The target is L-dopachrome isomerase from Unionidae.

Target sequence: MTLTHVTVVLRTNVPPESIQKEFLSKMTTFISNLFGAETGNVVVELHTNIQMMRAGSTSPMINMNVHHNSDKVGTAKVELAGSIAQFLSREISMPFDRTQVLFFDTRKCS

Starting nanobody, numbered sequentially along the chain: DVQLQESGGGLVQAGGSLRLSCAASGSVSDFIIMGWWRQAPGKEREFVARIANLKGPLLADSVKGRFTISIDSAENTLALQMNRLKPEDTAVYYCFATPRDVYWGQGTQVTVSS

This is the structural model for those sequences.
Amino acid sequence: MTLTHVTVVLRTNVPPESIQKEFLSKMTTFISNLFGAETGNVVVELHTNIQMMRAGSTSPMINMNVHHNSDKVGTAKVELAGSIAQFLSREISMPFDRTQVLFFDTRKCS
Amino acid sequence: DVQLQESGGGLVQAGGSLRLSCAASGSVSDFIIMGWWRQAPGKEREFVARIANLKGPLLADSVKGRFTISIDSAENTLALQMNRLKPEDTAVYYCFATPRDVYWGQGTQVTVSS
């Protein structure tokens, strides 16, 4: 039996004061429930105040890398990215069309 | 705040079926994900199933093919249909839902006798 592990790295140009202090714990719980991973197997890394531009604009944006060992991601990337974007829109007002989510299967990197 | 209330647990013989329900005080169409975790005595909580945005189910390997997760928007409930139950399915089943924060119900006991 292989336990699901997920590490998410978020990079955004918004300042840290626009993100509530509970964001790390809320994101941890959200990822835990989205992937079916115990919270002890979830890592959330948040980087704010990053100099970023997308489509010639420095408007609020976020890039999120999801490192996982789940065989359930490959057929569900669009759904998972949509759920994550909904969460970020609700929690930090991140525009849906300025949110990028990329998935990386860590089983291929051992 | 969202209030969640589980129902439908009970005692059932192995091979039997149960249907768990989770009633929500908020509209189920507003949740990003809803689902179930379970906890057997002396064990850590175990993921069972979740459904994302009313469309995308994910089930744990241990219940895949036996359990079905669904949302009834008309009844504003989340359901877990549990078929071909085994003694190892014995646990307290907790409903969860995520609008912004994660909210949990109080749990419903499922006991599967051999």
């Amino acid at each position: 039996m292989t336990l699901t592990h997920v590490t998410v790295v978020l990079r955004t140009n918004v300042p840290p004061e626009s993100i509530q202090k509970e964001f790390l714990s809320k994101m941890t719980t959200f990822i835990s429930n989205l992937f079916g991973a115990e919270t002890g197997n979830v890592v959330v890394e948040l980087h704010t105040n990053i100099q970023m531009m997308r489509a010639g604009s420095t408007s609020p944006m976020i890039n999120m890398n999801v490192h996982h060992n789940s065989d359930k991601v490959g057929t569900a990337k669009v759904e998972l990215a949509g759920s994550i974007a909904q969460f970020l829109s609700r929690e930090i007002s991140m525009p849906f069309d300025r949110t990028q989510v990329l998935f990386f299967d860590t089983r291929k990197c051992s | 705040d969202v209030q969640l209330q589980e129902s439908g647990g009970g005692l059932v013989q192995a091979g039997g079926s149960l249907r768990l329900s989770c009633a929500a005080s908020g509209s189920v169409s507003d949740f990003i994900i809803m689902g179930w975790w379970r906890q057997a005595p002396g064990k850590e909580r175990e993921f069972v199933a979740r459904i994302a945005n009313l469309k995308g189910p994910l089930l744990a390997d241990s219940v895949k093919g036996r359990f079905t997760i669904s949302i009834d928007s008309a009844e504003n409930t989340l359901a877990l249909q549990m078929n071909r139950l085994k003694p190892e399915d014995t646990a307290v089943y907790y409903c969860f839902a995520t609008p912004r924060d994660v909210y949990w119900g109080q749990g419903t006991q499922v006991t599967v006798s051999s």

Every structure and binding change described here is a computational prediction, not an experimental observation.

## Variant 1: R100V

Problem: Is R100V, in the binder's CDR3, likely to harm binding?

Solution: Yes, it is predicted to be very harmful. R100 lies against the target's R90 and hydrogen-bonds to its backbone. Valine is short and has no side-chain donor, which may explain why the model cannot place this variant reliably. The starting design remains the baseline, the best design so far.

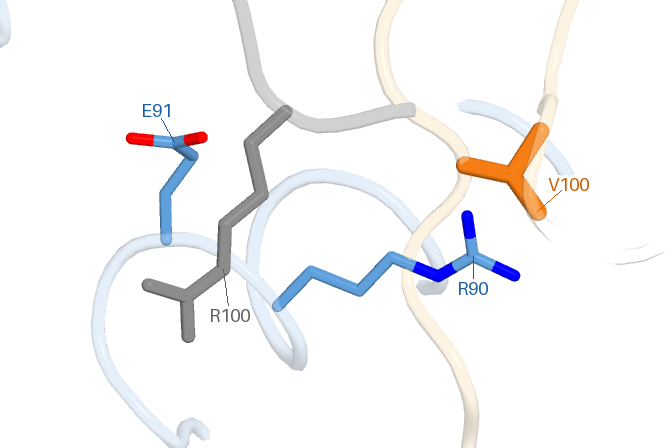
R100V overlaid on the baseline pose near target R90 and E91, with the old side chain gray, the new one orange and target residues blue. Throughout, dashed lines are the polar contacts of just the one model drawn; the description keeps to bonds found in a majority of the models.

## Variant 2: I33L

Problem: Is the CDR1 variant I33L expected to bind less well than the baseline?

Solution: No, it is predicted to bind better. Both side chains nestle against the target's helical F30, N33 and L34, so the contacts alone do not explain the gain. Leucine branches farther from the backbone and may fit this largely hydrophobic patch more comfortably. I33L joins the baseline.

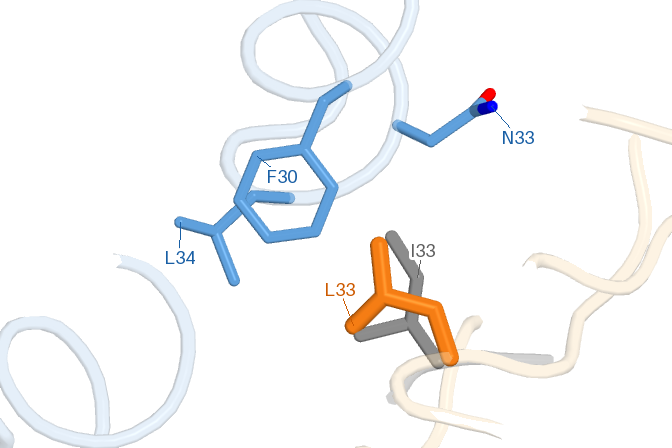
I33L beside target F30, N33 and L34.

## Variant 3: I32H

Problem: Does I32H, in CDR1, undermine what the baseline does well?

Solution: Yes, predicted binding falls sharply. I32 sits among the target's F30, S83, Q86, F87 and R90, all on helices. With histidine, no dependable binding mode emerges. A flat, polar ring is probably a poor substitute for an aliphatic group beside these phenylalanines.

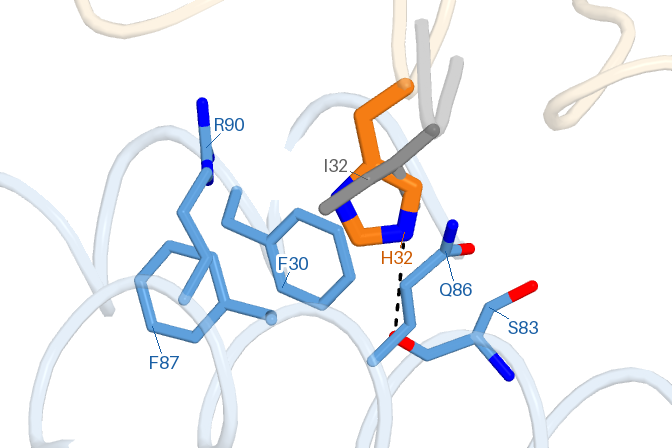
I32H with target F30, S83, Q86, F87 and R90.

## Variant 4: L59H

Problem: Does L59H, in CDR2, make a stronger or a weaker predicted binder?

Solution: Neither; the modelled binding is about equivalent. Leucine only grazes the target's K72, and so does histidine. This position seems too peripheral for the change in chemistry to matter, and the baseline keeps L59.

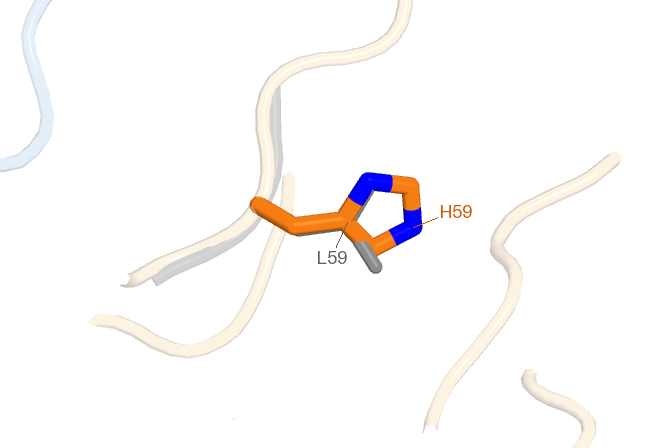
L59H, with no target residue near enough to be drawn.

## Variant 5: I32D

Problem: Classify I32D, in CDR1, by its predicted effect on affinity: enhancing, reducing or neutral.

Solution: Strongly affinity-reducing in the model, which finds no convincing placement. Aspartate might seem a natural partner for the target's R90, but isoleucine also covers the target's F30 and F87. Shedding water from a charged group beside those rings probably costs more than a salt bridge could repay.

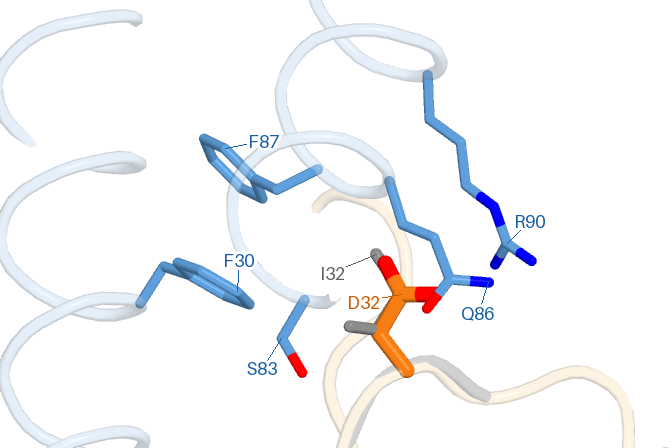
I32D overlaid on the baseline pose among target F30, S83, Q86, F87 and R90.

## Variant 6: L58I

Problem: State whether L58I, in CDR2, is expected to be favourable or unfavourable for binding.

Solution: Neither; the prediction looks neutral. Leucine touches the target's F35 and K72, while isoleucine keeps only K72. The F35 contact apparently contributes little. L58 stays.

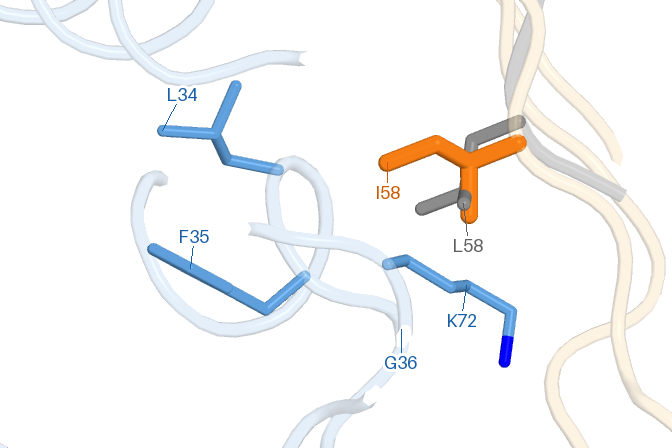
L58I near target L34, F35, G36 and K72.

## Variant 7: T98G

Problem: Is T98G, in CDR3, likely to hurt binding?

Solution: Yes, the predicted harm is large. T98 rests against the target's F30, and with glycine the modelled complex becomes uncertain. Glycine removes the contacting side chain and allows more backbone motion, so either lost packing or a looser CDR3 could be responsible.

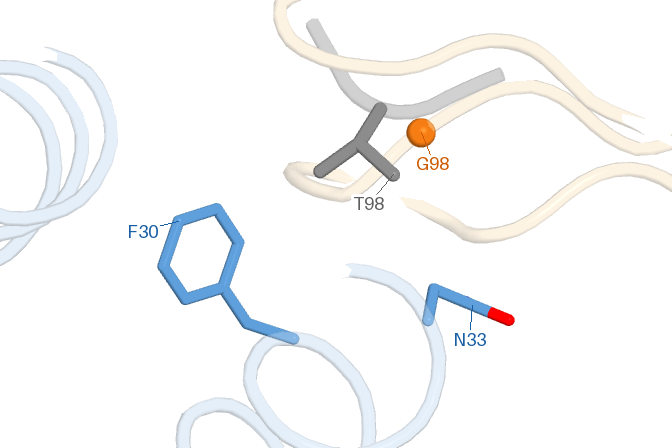
T98G beside target F30 and N33.

## Variant 8: I32E

Problem: Is the CDR1 variant I32E predicted to bind less well than the baseline?

Solution: Yes, much less well in the model, and without a trustworthy docked arrangement. Glutamate reaches farther than aspartate but still puts a carboxylate where isoleucine meets the target's F30 and F87. Extra length does not appear to relieve the mismatch.

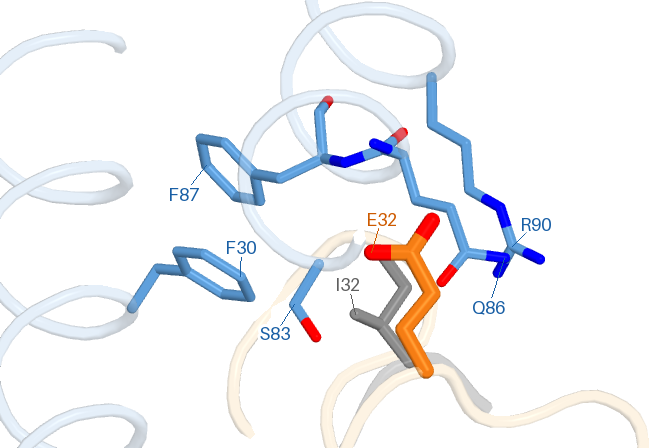
I32E overlaid on the baseline pose among target F30, S83, Q86, F87 and R90.

## Variant 9: K55Y

Problem: Does K55Y, in CDR2, undercut the baseline's predicted binding?

Solution: No, it is computed to keep pace. Lysine leans on the target's E79, and tyrosine retains that contact while adding the target's G82. Elsewhere, the binder's E44 comes close to the target's similarly charged E38. These changes may offset each other or simply be minor. The baseline keeps K55.

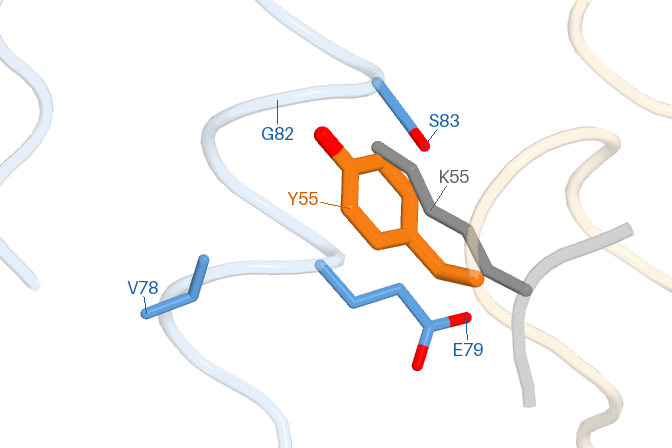
K55Y near target V78, E79, G82 and S83.

## Variant 10: D30W

Problem: Which better describes the CDR1 variant D30W, a stronger or a weaker predicted binder?

Solution: A far weaker one, by prediction. The binder's D30 uses its backbone to hydrogen-bond with the target's R90. Tryptophan lies against the target's Q86 and R90, but that bond disappears. The bulky ring may shift the loop, and losing a negative charge near arginine could also hurt.

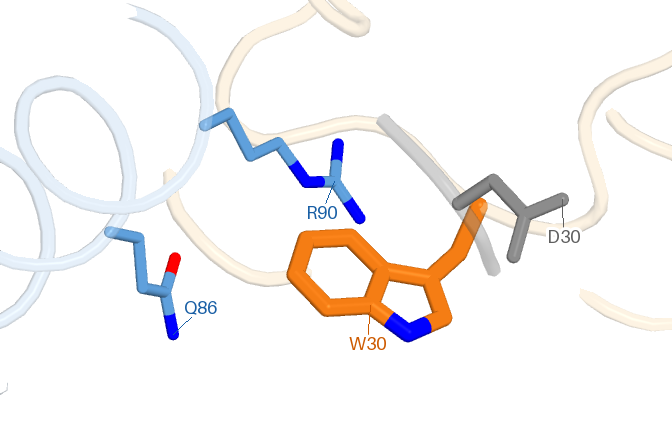
D30W beside target Q86 and R90.

## Variant 11: L33S

Problem: Classify L33S, in CDR1, as enhancing, reducing or neutral for predicted affinity.

Solution: It greatly reduces predicted affinity. Leucine covers the target's F30, N33 and L34, whereas the serine variant settles into no reliable position. Serine is small and polar, so it probably leaves bare the hydrophobic surface that both leucine and isoleucine reach.

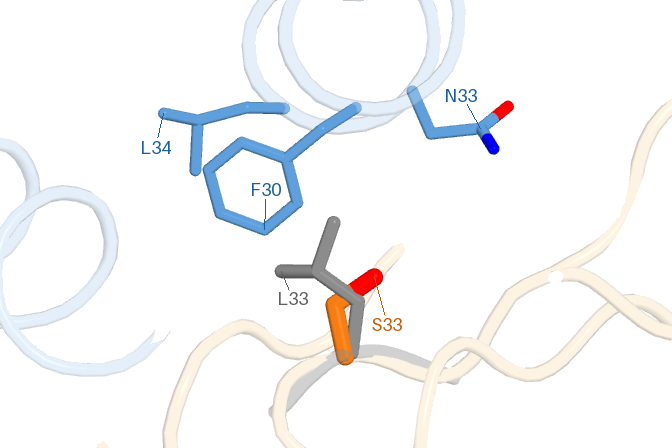
L33S overlaid on the baseline pose by target F30, N33 and L34.

## Variant 12: V102N

Problem: Is V102N, in CDR3, favourable or unfavourable for modelled binding?

Solution: Neither; it looks neutral in the prediction. Valine sits against the target's T29, which asparagine only brushes. The binder's P99 and R100 lose their contacts with the target's R90, while its D61 gains one with the target's M1. The contacts do not readily explain the tie, but it suggests that R100 matters for more than its hold on R90. V102 stays.

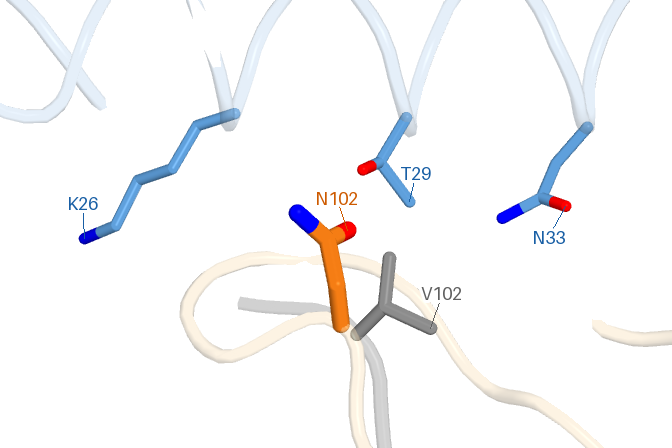
V102N near target K26, T29 and N33.

## Variant 13: F96H

Problem: Is F96H, in CDR3, likely to be detrimental to binding?

Solution: Yes, the model predicts a severe loss and cannot position the binder with confidence. F96 presses against the target's N33. Histidine keeps a ring, but a smaller, more polar one, which may cover that residue poorly or give CDR3 less support.

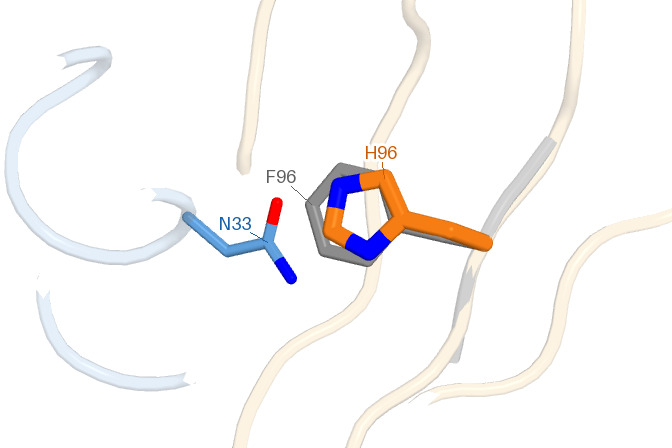
F96H overlaid on the baseline pose beside target N33.

## Variant 14: V102K

Problem: Should we expect the CDR3 variant V102K to bind less well than the baseline?

Solution: Yes, predicted binding is far weaker, with no credible complex to inspect. Since asparagine is tolerated, polarity or a looser contact with the target's T29 is unlikely to be the whole cause. Lysine's length or positive charge is a better suspect, especially as the binder's neighbouring D101 pairs with the target's positive K26.

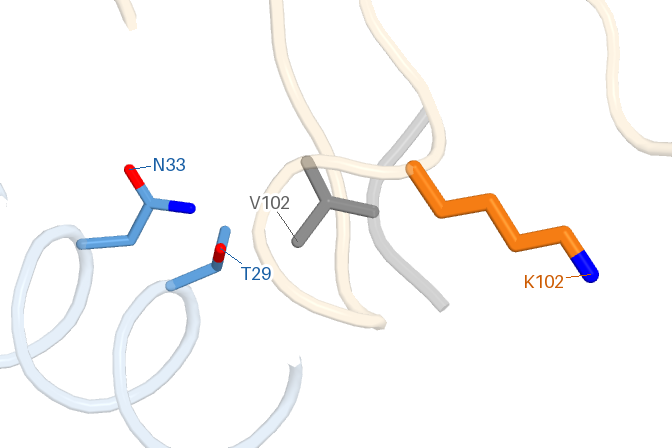
V102K overlaid on the baseline pose near target T29 and N33.

## Variant 15: I32Y

Problem: Does I32Y, in CDR1, erode what the baseline achieves?

Solution: Yes, predicted binding drops steeply. Tyrosine keeps isoleucine's contacts with the target's Q86 and R90 but loses F30, S83 and F87. The binder's R100 also gives up its packing against R90 and a salt bridge to the target's E91, although the binder's D101 moves away from that like-charged glutamate. Together with the histidine and acidic replacements, this suggests a site that needs a compact, nonpolar side chain.

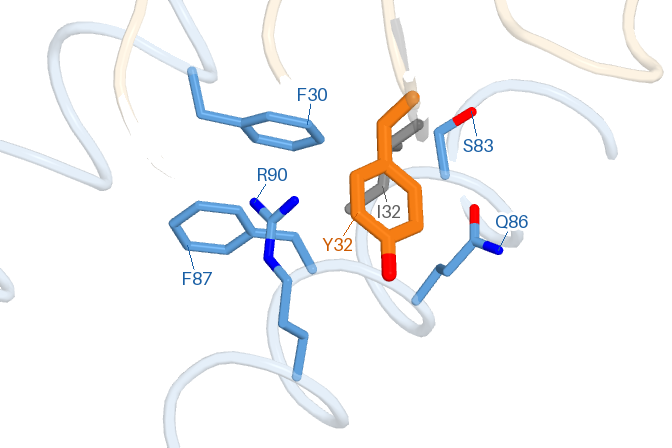
I32Y with target F30, S83, Q86, F87 and R90.

## Variant 16: A52M

Problem: Is the CDR2 variant A52M a stronger or a weaker predicted binder than the baseline?

Solution: A stronger one, according to the model. Alanine hardly reaches the target's S83, while methionine extends to the target's L34, E79, L80 and S83. Its flexible, nonpolar chain probably fills unused space between the helices and covers the leucines. A52M joins I33L in the baseline.

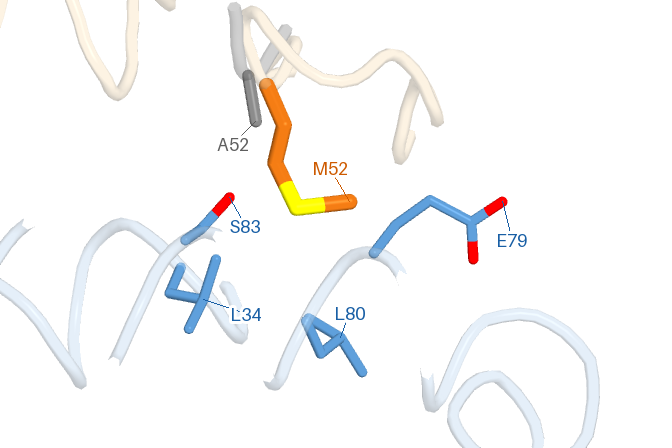
A52M among target L34, E79, L80 and S83.

## Variant 17: L33R

Problem: Would you classify L33R, in CDR1, as enhancing, reducing or neutral for predicted affinity?

Solution: Heavily reducing in the prediction, which leaves the binder's placement in doubt. Arginine puts a long, charged side chain where leucine meets the target's F30, N33 and L34. Given the serine result, this patch seems to need both moderate size and nonpolar character.

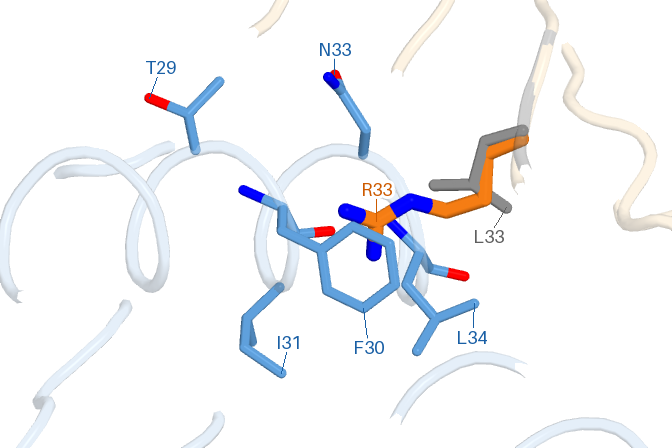
L33R overlaid on the baseline pose near target T29, F30, I31, N33 and L34.

## What this target wants

The best design carries I33L and A52M. It is predicted to bind far better than the starting nanobody, with a confidently modelled interface.

Final sequence: DVQLQESGGGLVQAGGSLRLSCAASGSVSDFILMGWWRQAPGKEREFVARIMNLKGPLLADSVKGRFTISIDSAENTLALQMNRLKPEDTAVYYCFATPRDVYWGQGTQVTVSS

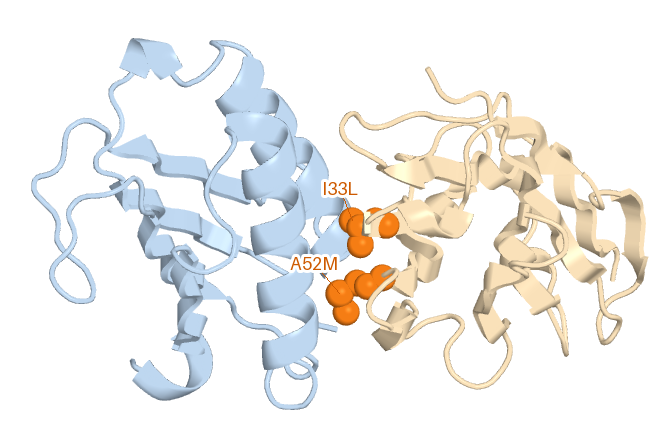
The final complex, with the target pale blue, the binder pale orange and side chains that differ from the start shown as orange spheres.

The predictions favour well-fitted aliphatic side chains on the helical surface around the target's F30, L34, L80 and F87. On the binder, that means isoleucine at 32, leucine at 33 and the reach of methionine at 52. They also favour keeping the binder's F96 against the target's N33 and T98 against the target's F30.

Around that core, the model prefers the binder's D30, whose backbone bonds to the target's R90, and R100, which engages R90 and E91. Salt bridges from the binder's D101 and D61 to the target's K26 and K72 are also present, as are hydrogen bonds from its W37 and R50 to the target's N33 and L34 backbone, though no variant tests them. Binder positions 55, 58 and 59 tolerate the replacements tried, and 102 accepts valine or asparagine.

The predictions argue against acids or rings at binder position 32, small polar or charged residues at 33, tryptophan at 30, lysine at 102, and smaller side chains at 96, 98 or 100. Added bulk appears to help where it fills open space and preserves the existing core contacts.